# Mutating a nanobody at its interface with MPT70

The nanobody covers a mixed surface of helices, strands and loops on the bacterial immunogenic protein MPT70, where aromatic and aliphatic side chains lie among polar and charged ones. Every structure and every effect on binding described here is computed rather than measured.

Target sequence: MDNTLRGTGPFTLFAPIDKAFERLPQETKDTLWANKSKLKQVLSYHVVKGKLTADDLKDGQQIQTLEGHKFTVRRDGGTIYIDKAVLKVSNIPCSNGELHVLEDVIMPPLAK

Starting nanobody: QVQLVQSGGGLVQAGGSLRLSCAASVRFAFLLSIGWYRQAPGKQRELVADIIAPGGTNYADSGKGRFTISRDNAKNTVYLQMNRLKPEDTAVYYCHADSLLEPNGEAWGQGTQVTVSS

The predicted pose of the binder on its target:
Amino acid sequence: MDNTLRGTGPFTLFAPIDKAFERLPQETKDTLWANKSKLKQVLSYHVVKGKLTADDLKDGQQIQTLEGHKFTVRRDGGTIYIDKAVLKVSNIPCSNGELHVLEDVIMPPLAK
Amino acid sequence: QVQLVQSGGGLVQAGGSLRLSCAASVRFAFLLSIGWYRQAPGKQRELVADIIAPGGTNYADSGKGRFTISRDNAKNTVYLQMNRLKPEDTAVYYCHADSLLEPNGEAWGQGTQVTVSS
């Protein structure tokens, strides 16, 4: 994302619960702990420019993240999935945009 | 860009305590990290303590056991409690954050002097 788009709110964060990070494979956790740049890449995959409410998340939609890759929204039986992660709590407003809570960490395609 | 406003600091006698505060312009959920560095005269700026997403804390050996980093999410404020201060803790203390919202998202507070007299 170039500098002209930087700081242009609002943003939407899909924040994993703390337990989601604990469930990551040990090798993955070791890599992220050792490399702040890679940790930032993974976390930036959870951030989207713009204010997205749960209603804005349409089944089959692909949404570009600040990391650069897209995740896919799926709606099934009243449940919203961001890639494979369940959206647990939605529509938490904040001064910088919108906050949603994910059950799991989502990983960008080239994060390994 | 994230803005960081520091408060606290000052002159204290050895053995005393100080609490530093740093208010961020964004919620901590948008930060990779937030914490404290210090720089003594003639020395390089060094990490004192930080909180890294999702919530892990790191402490430099020089202050481990004496310094505690904490945060108040509602106030977007991080604190450094410094106990049992020593003259070698004398330095300018800087709040530092790295934002998820930008590739070069580092921000620094204005700095505050901590002086520990013997």

The binder's three binding loops, CDR1 to CDR3, all reach the target. Each candidate is made from the running best and compared with it. Numbering is sequential along each chain, rather than by an antibody scheme.

## L101Y

L101Y makes predicted binding much weaker. The CDR3 leucine rests against target F11, whereas the tyrosine variant cannot be placed reliably. A larger, more polar ring may fit poorly here, but there are no new contacts to confirm this. The starting design stays.

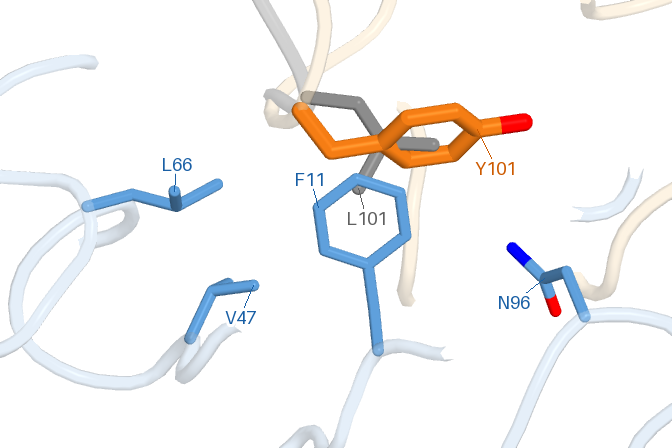
L101Y near target F11, V47, L66 and N96, with the old side chain gray, the new one orange and target residues blue. These views use one predicted model apiece and draw its polar contacts as dashes; the text goes by what most predictions agree on, which may be fewer bonds.

## R27S and P54Y

Together, R27S and P54Y give a predicted gain and become the running best. In CDR1, position 27 trades contact with target C94 for a backbone hydrogen bond to target N96. In CDR2, proline meets only target F21, while tyrosine lies against P16, D18, F21, W33 and L43 and hydrogen-bonds to the P16 backbone. A ring with a polar tip plausibly suits this largely nonpolar patch, although the pairing leaves the credit unassigned.

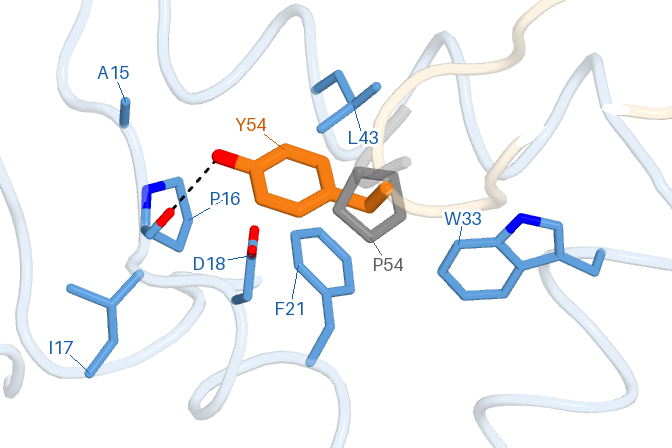
P54Y among target P16, D18, F21, W33 and L43.

## Y54V

Y54V alone causes a large predicted loss, so tyrosine stays. Valine still touches target F21 and W33 but loses P16, D18, L43 and the hydrogen bond. Hydrophobicity is apparently insufficient without the reach or hydroxyl of tyrosine.

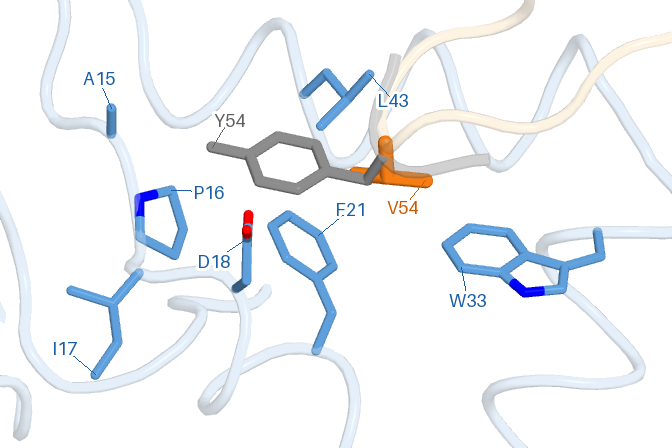
Y54V beside target P16, D18, F21, W33 and L43.

## F30W and Y54V

With F30W and Y54V, the nanobody is far less likely to bind, by the model. In CDR1, tryptophan keeps phenylalanine's contacts with target F11, L13, C94 and N96, adding T12 and a hydrogen bond to the S95 backbone. Valine retains only target F21. Y54V was costly alone and probably explains this loss too. Neither mutation is kept.

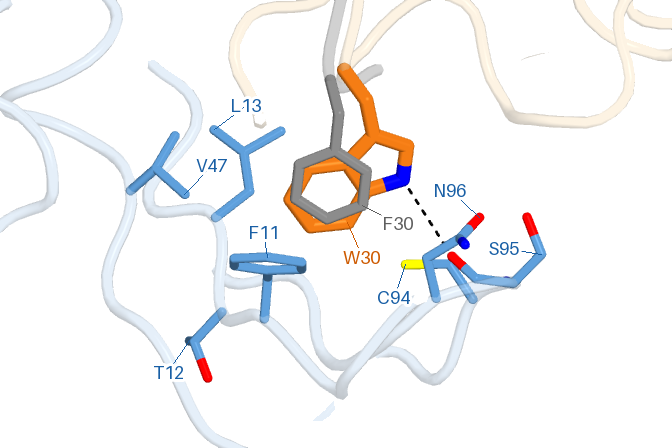
F30W near target F11, T12, L13, C94, S95 and N96.

## F30W and G105N

Pairing F30W with G105N leaves predicted binding about the same, and the running best stands. Tryptophan again adds target T12, this time without the hydrogen bond. CDR3 position 105 only grazes target K40 before and after, while binder I52 picks up target W33. Extra contact need not bring a predicted gain.

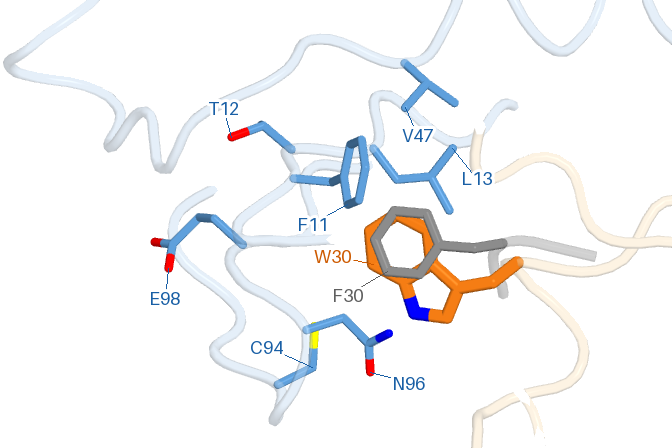
F30W beside target F11, T12, L13, C94 and N96.

## F30T, L32F and L100I

The combination of F30T, L32F and L100I is computed to be unfavorable and is dropped. Threonine gives up the ring's contacts around target F11 and L13, merely brushing C94. Binder F32 adds target K36 and L43 to leucine's L39 and K40, while binder I100 keeps target L43 but loses K40. Elsewhere, binder L101 gains target V47 and binder Y54 loses target W33. Removing the ring at 30 is a plausible cause, though it is not tested alone.

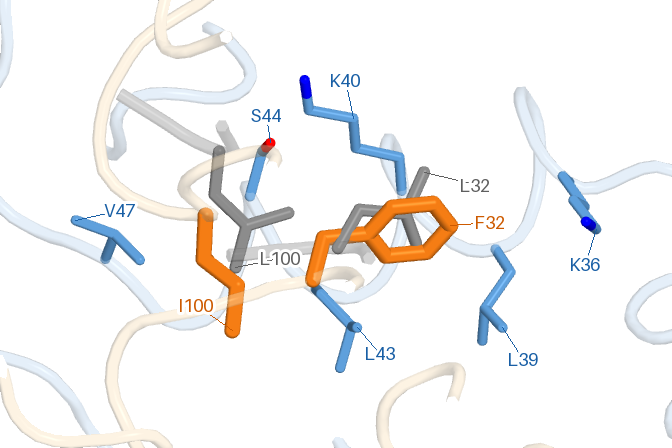
L32F and L100I near target K36, L39, K40 and L43.

## L32N, D98N and E102P

L32N, D98N and E102P are together predicted to diminish binding, and none is retained. Binder N32 keeps target L39 and K40 and adds a hydrogen bond to the K36 backbone. Position 102 moves from skimming target K40 to meeting F11 and L66, and binder S27 gains a backbone hydrogen bond to target S95. However, neutral N98 replaces a salt bridge to target K40 with a hydrogen bond. Lost charge pairing, or a polar group against target L39, may outweigh the additions.

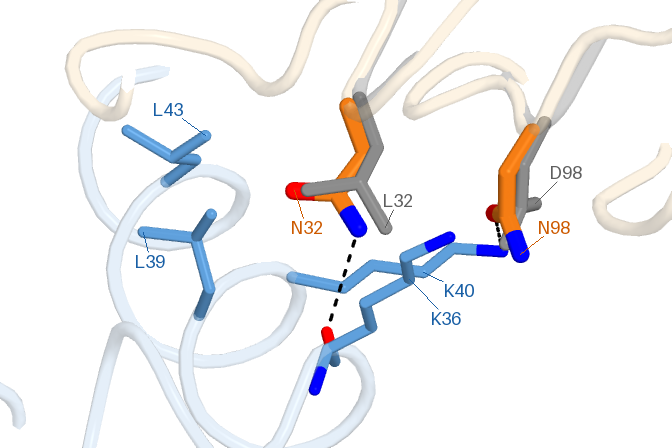
L32N and D98N beside target K36, L39, K40 and L43.

## S27A, L101E and P103K

Predicted binding hardly changes with S27A, L101E and P103K, so they are not adopted. Position 27 loses its backbone hydrogen bond to target N96, while binder E101 forms a hydrogen bond to that residue and preserves contact with target F11. Position 103 turns a faint contact with target K40 into a backbone hydrogen bond, and binder D98 also settles against K40. These changes may offset one another.

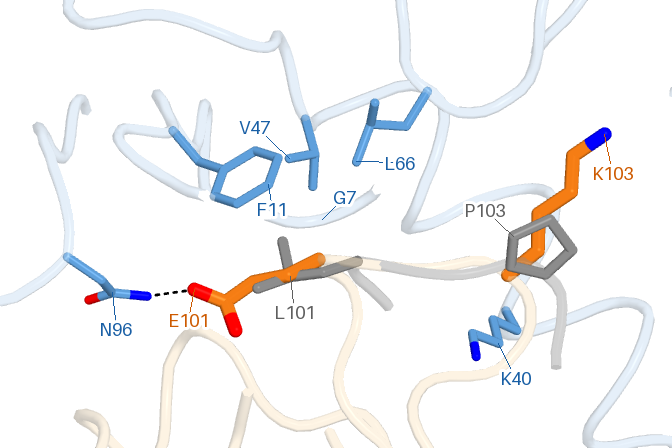
L101E and P103K near target F11, K40, L66 and N96.

## Y54F, G55D and P103R

Y54F, G55D and P103R produce a predicted loss and are discarded. Phenylalanine keeps target P16, F21 and L43 but loses D18, W33 and the hydrogen bond. Binder D55 makes fuller contact with target W33. Binder R103 reaches target M1 and R6, bringing positive charges together. Either the missing hydroxyl or this repulsion could contribute.

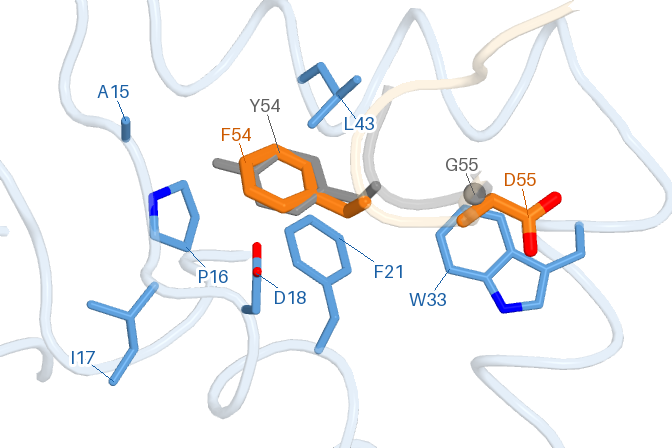
Y54F and G55D among target P16, D18, F21, W33 and L43.

## F28L, E102S and P103K

Predicted binding is stronger with F28L, E102S and P103K, and all three enter the running best. Position 28 has no lasting target contact in either form. Positions 102 and 103 go from glancing contact with target K40 to backbone hydrogen bonds with it. Binder S27 also gains target C94, and binder N76 hydrogen-bonds to target S95. The backbone bonds suggest a better-seated CDR3, but no single mutation can be credited.

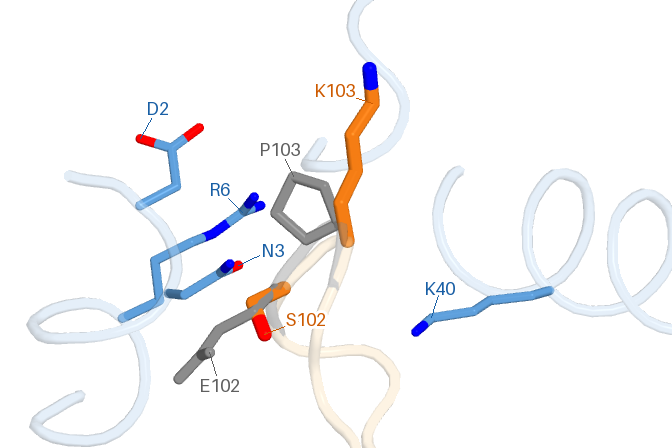
E102S and P103K near target D2, N3, R6 and K40.

## G55A and D98E

G55A with D98E is computed to be roughly neutral, leaving the running best unchanged. Alanine rests on target W33, which glycine scarcely reaches, and glutamate preserves the salt bridge to target K40. Binder L32 and S33 also engage target K36. Position 98 appears to tolerate either acidic side chain.

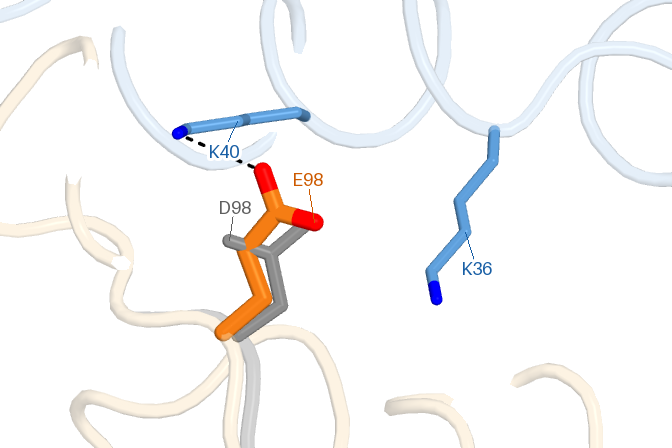
D98E beside target K36 and K40.

## Y54V and N104D

A large predicted loss follows from Y54V with N104D, and both are dropped. Valine again holds only target F21 and W33, while position 104 makes no persistent contact before or after. Binder S27 loses target C94, and binder L100 loses target V47. The outcome matches that of Y54V alone.

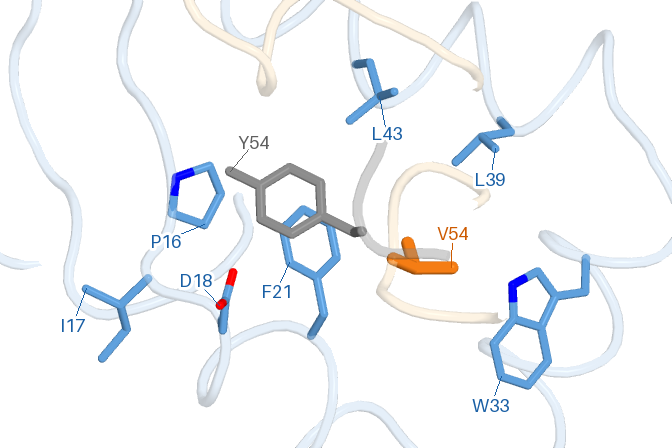
Y54V among target P16, D18, F21, W33 and L43.

## A53V and N104H

A53V and N104H make binding less likely, by the model, and are not kept. Both alanine and valine at 53 lie at the fringe of target W33, L39 and L43, and neither residue at 104 engages the target steadily. The contacts do not explain this result.

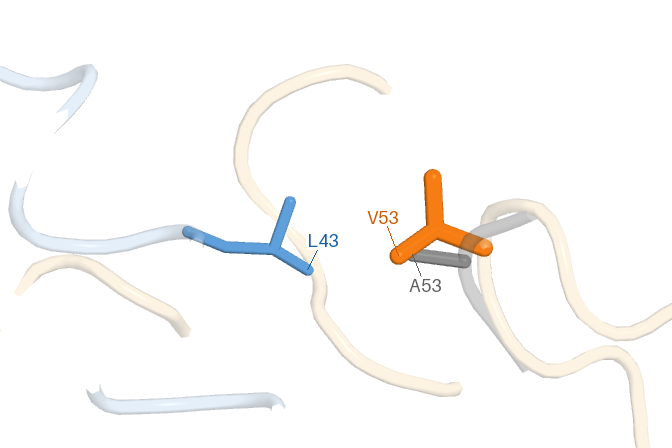
A53V near target L43.

## Y54M and N104S

Y54M with N104S is computed to be strongly unfavorable, so the running best stands. No dependable bound structure emerges for comparison. Flexible methionine lacks the ring and hydroxyl that tyrosine presents to the target, a plausible cause, although N104S may contribute.

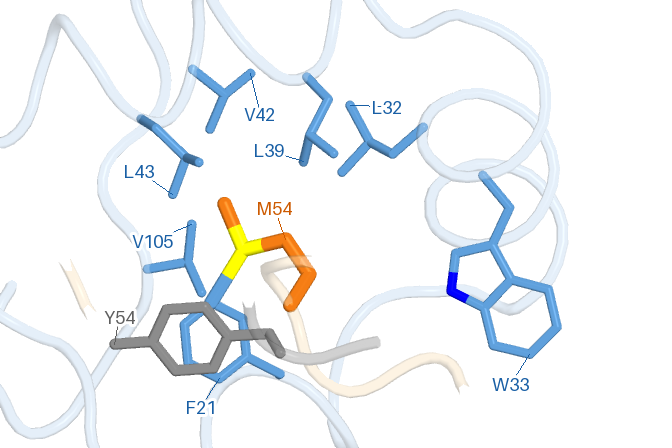
Y54M with target F21, W33, L39 and L43.

## S27D, Y54R and D98S

S27D, Y54R and D98S are predicted to diminish binding sharply and are discarded. Binder D27 has backbone hydrogen bonds to target S95 and N96 but loses C94. Arginine keeps the hydrogen bond to target P16 and contact with F21, and forms a salt bridge with D18, yet loses W33 and L43. Serine at 98 abandons the salt bridge to target K40. The nanobody shifts, and its L100 loses target V47. The new polar contacts apparently cannot repay these losses.

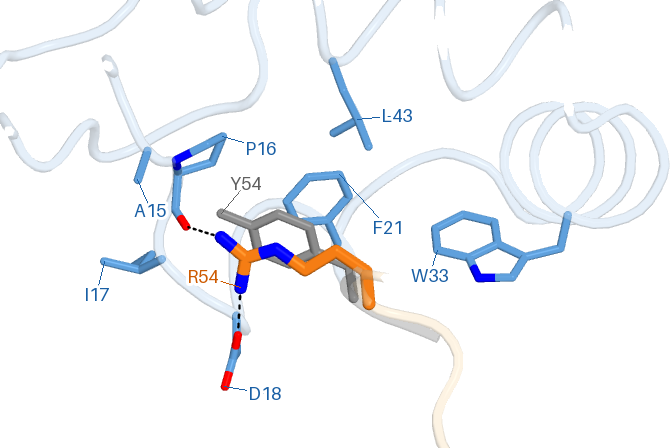
Y54R among target P16, D18, F21, W33 and L43.

## G55K

G55K is predicted to boost binding and joins the running best. Where glycine only brushes target W33, lysine lies against it and hydrogen-bonds to its backbone. Alanine and aspartate also contacted W33, in combinations that brought no gain, so lysine's advantage may come from a long chain ending in a hydrogen-bond donor.

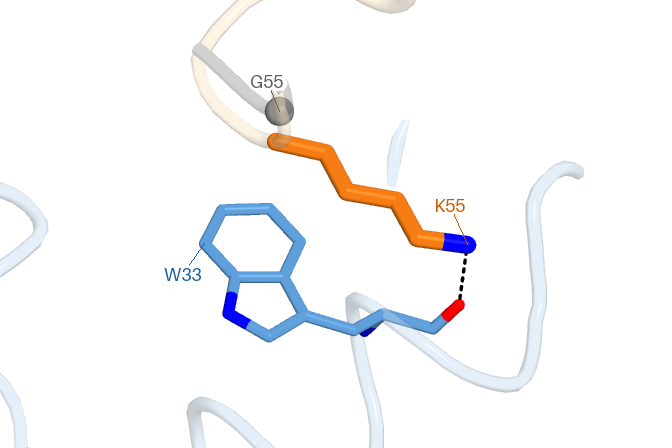
G55K beside target W33.

## What MPT70 wants from a binder

The best design overall carries R27S, F28L, P54Y, G55K, E102S and P103K. Its predicted binding is much stronger than that of the start, and its interface is modelled with confidence.

Final sequence: QVQLVQSGGGLVQAGGSLRLSCAASVSLAFLLSIGWYRQAPGKQRELVADIIAYKGTNYADSGKGRFTISRDNAKNTVYLQMNRLKPEDTAVYYCHADSLLSKNGEAWGQGTQVTVSS

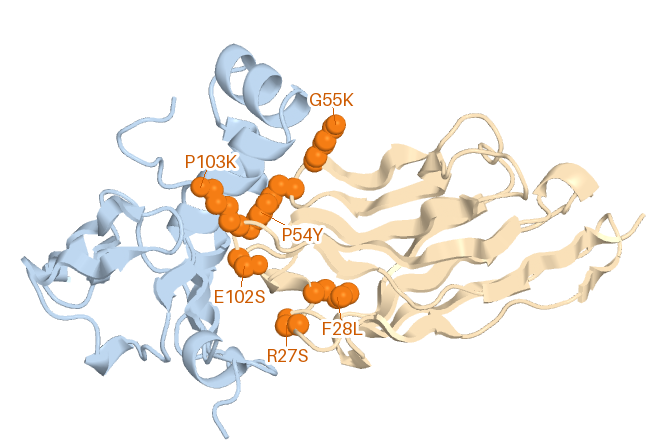
The final complex, with the target pale blue, the binder pale orange and side chains that differ from the start as orange spheres.

Most clearly, the predictions favor tyrosine at binder position 54, covering target F21, W33 and L43 while hydrogen-bonding to the P16 backbone. Beside it, they favor lysine at 55 against target W33.

The remaining preferences rest largely on combined mutations and are less certain. They point to an aromatic ring at binder position 30 against target F11 and L13, and to keeping the leucines at 32 and 100. Around target K40, they favor an acidic residue at binder position 98 and backbone hydrogen bonds from binder S99, S102 and K103.

The predictions argue against valine at binder position 54 and tyrosine at 101. Every combination that replaces binder Y54 or removes the charge at 98 also fares worse, as does the one placing an arginine near target R6.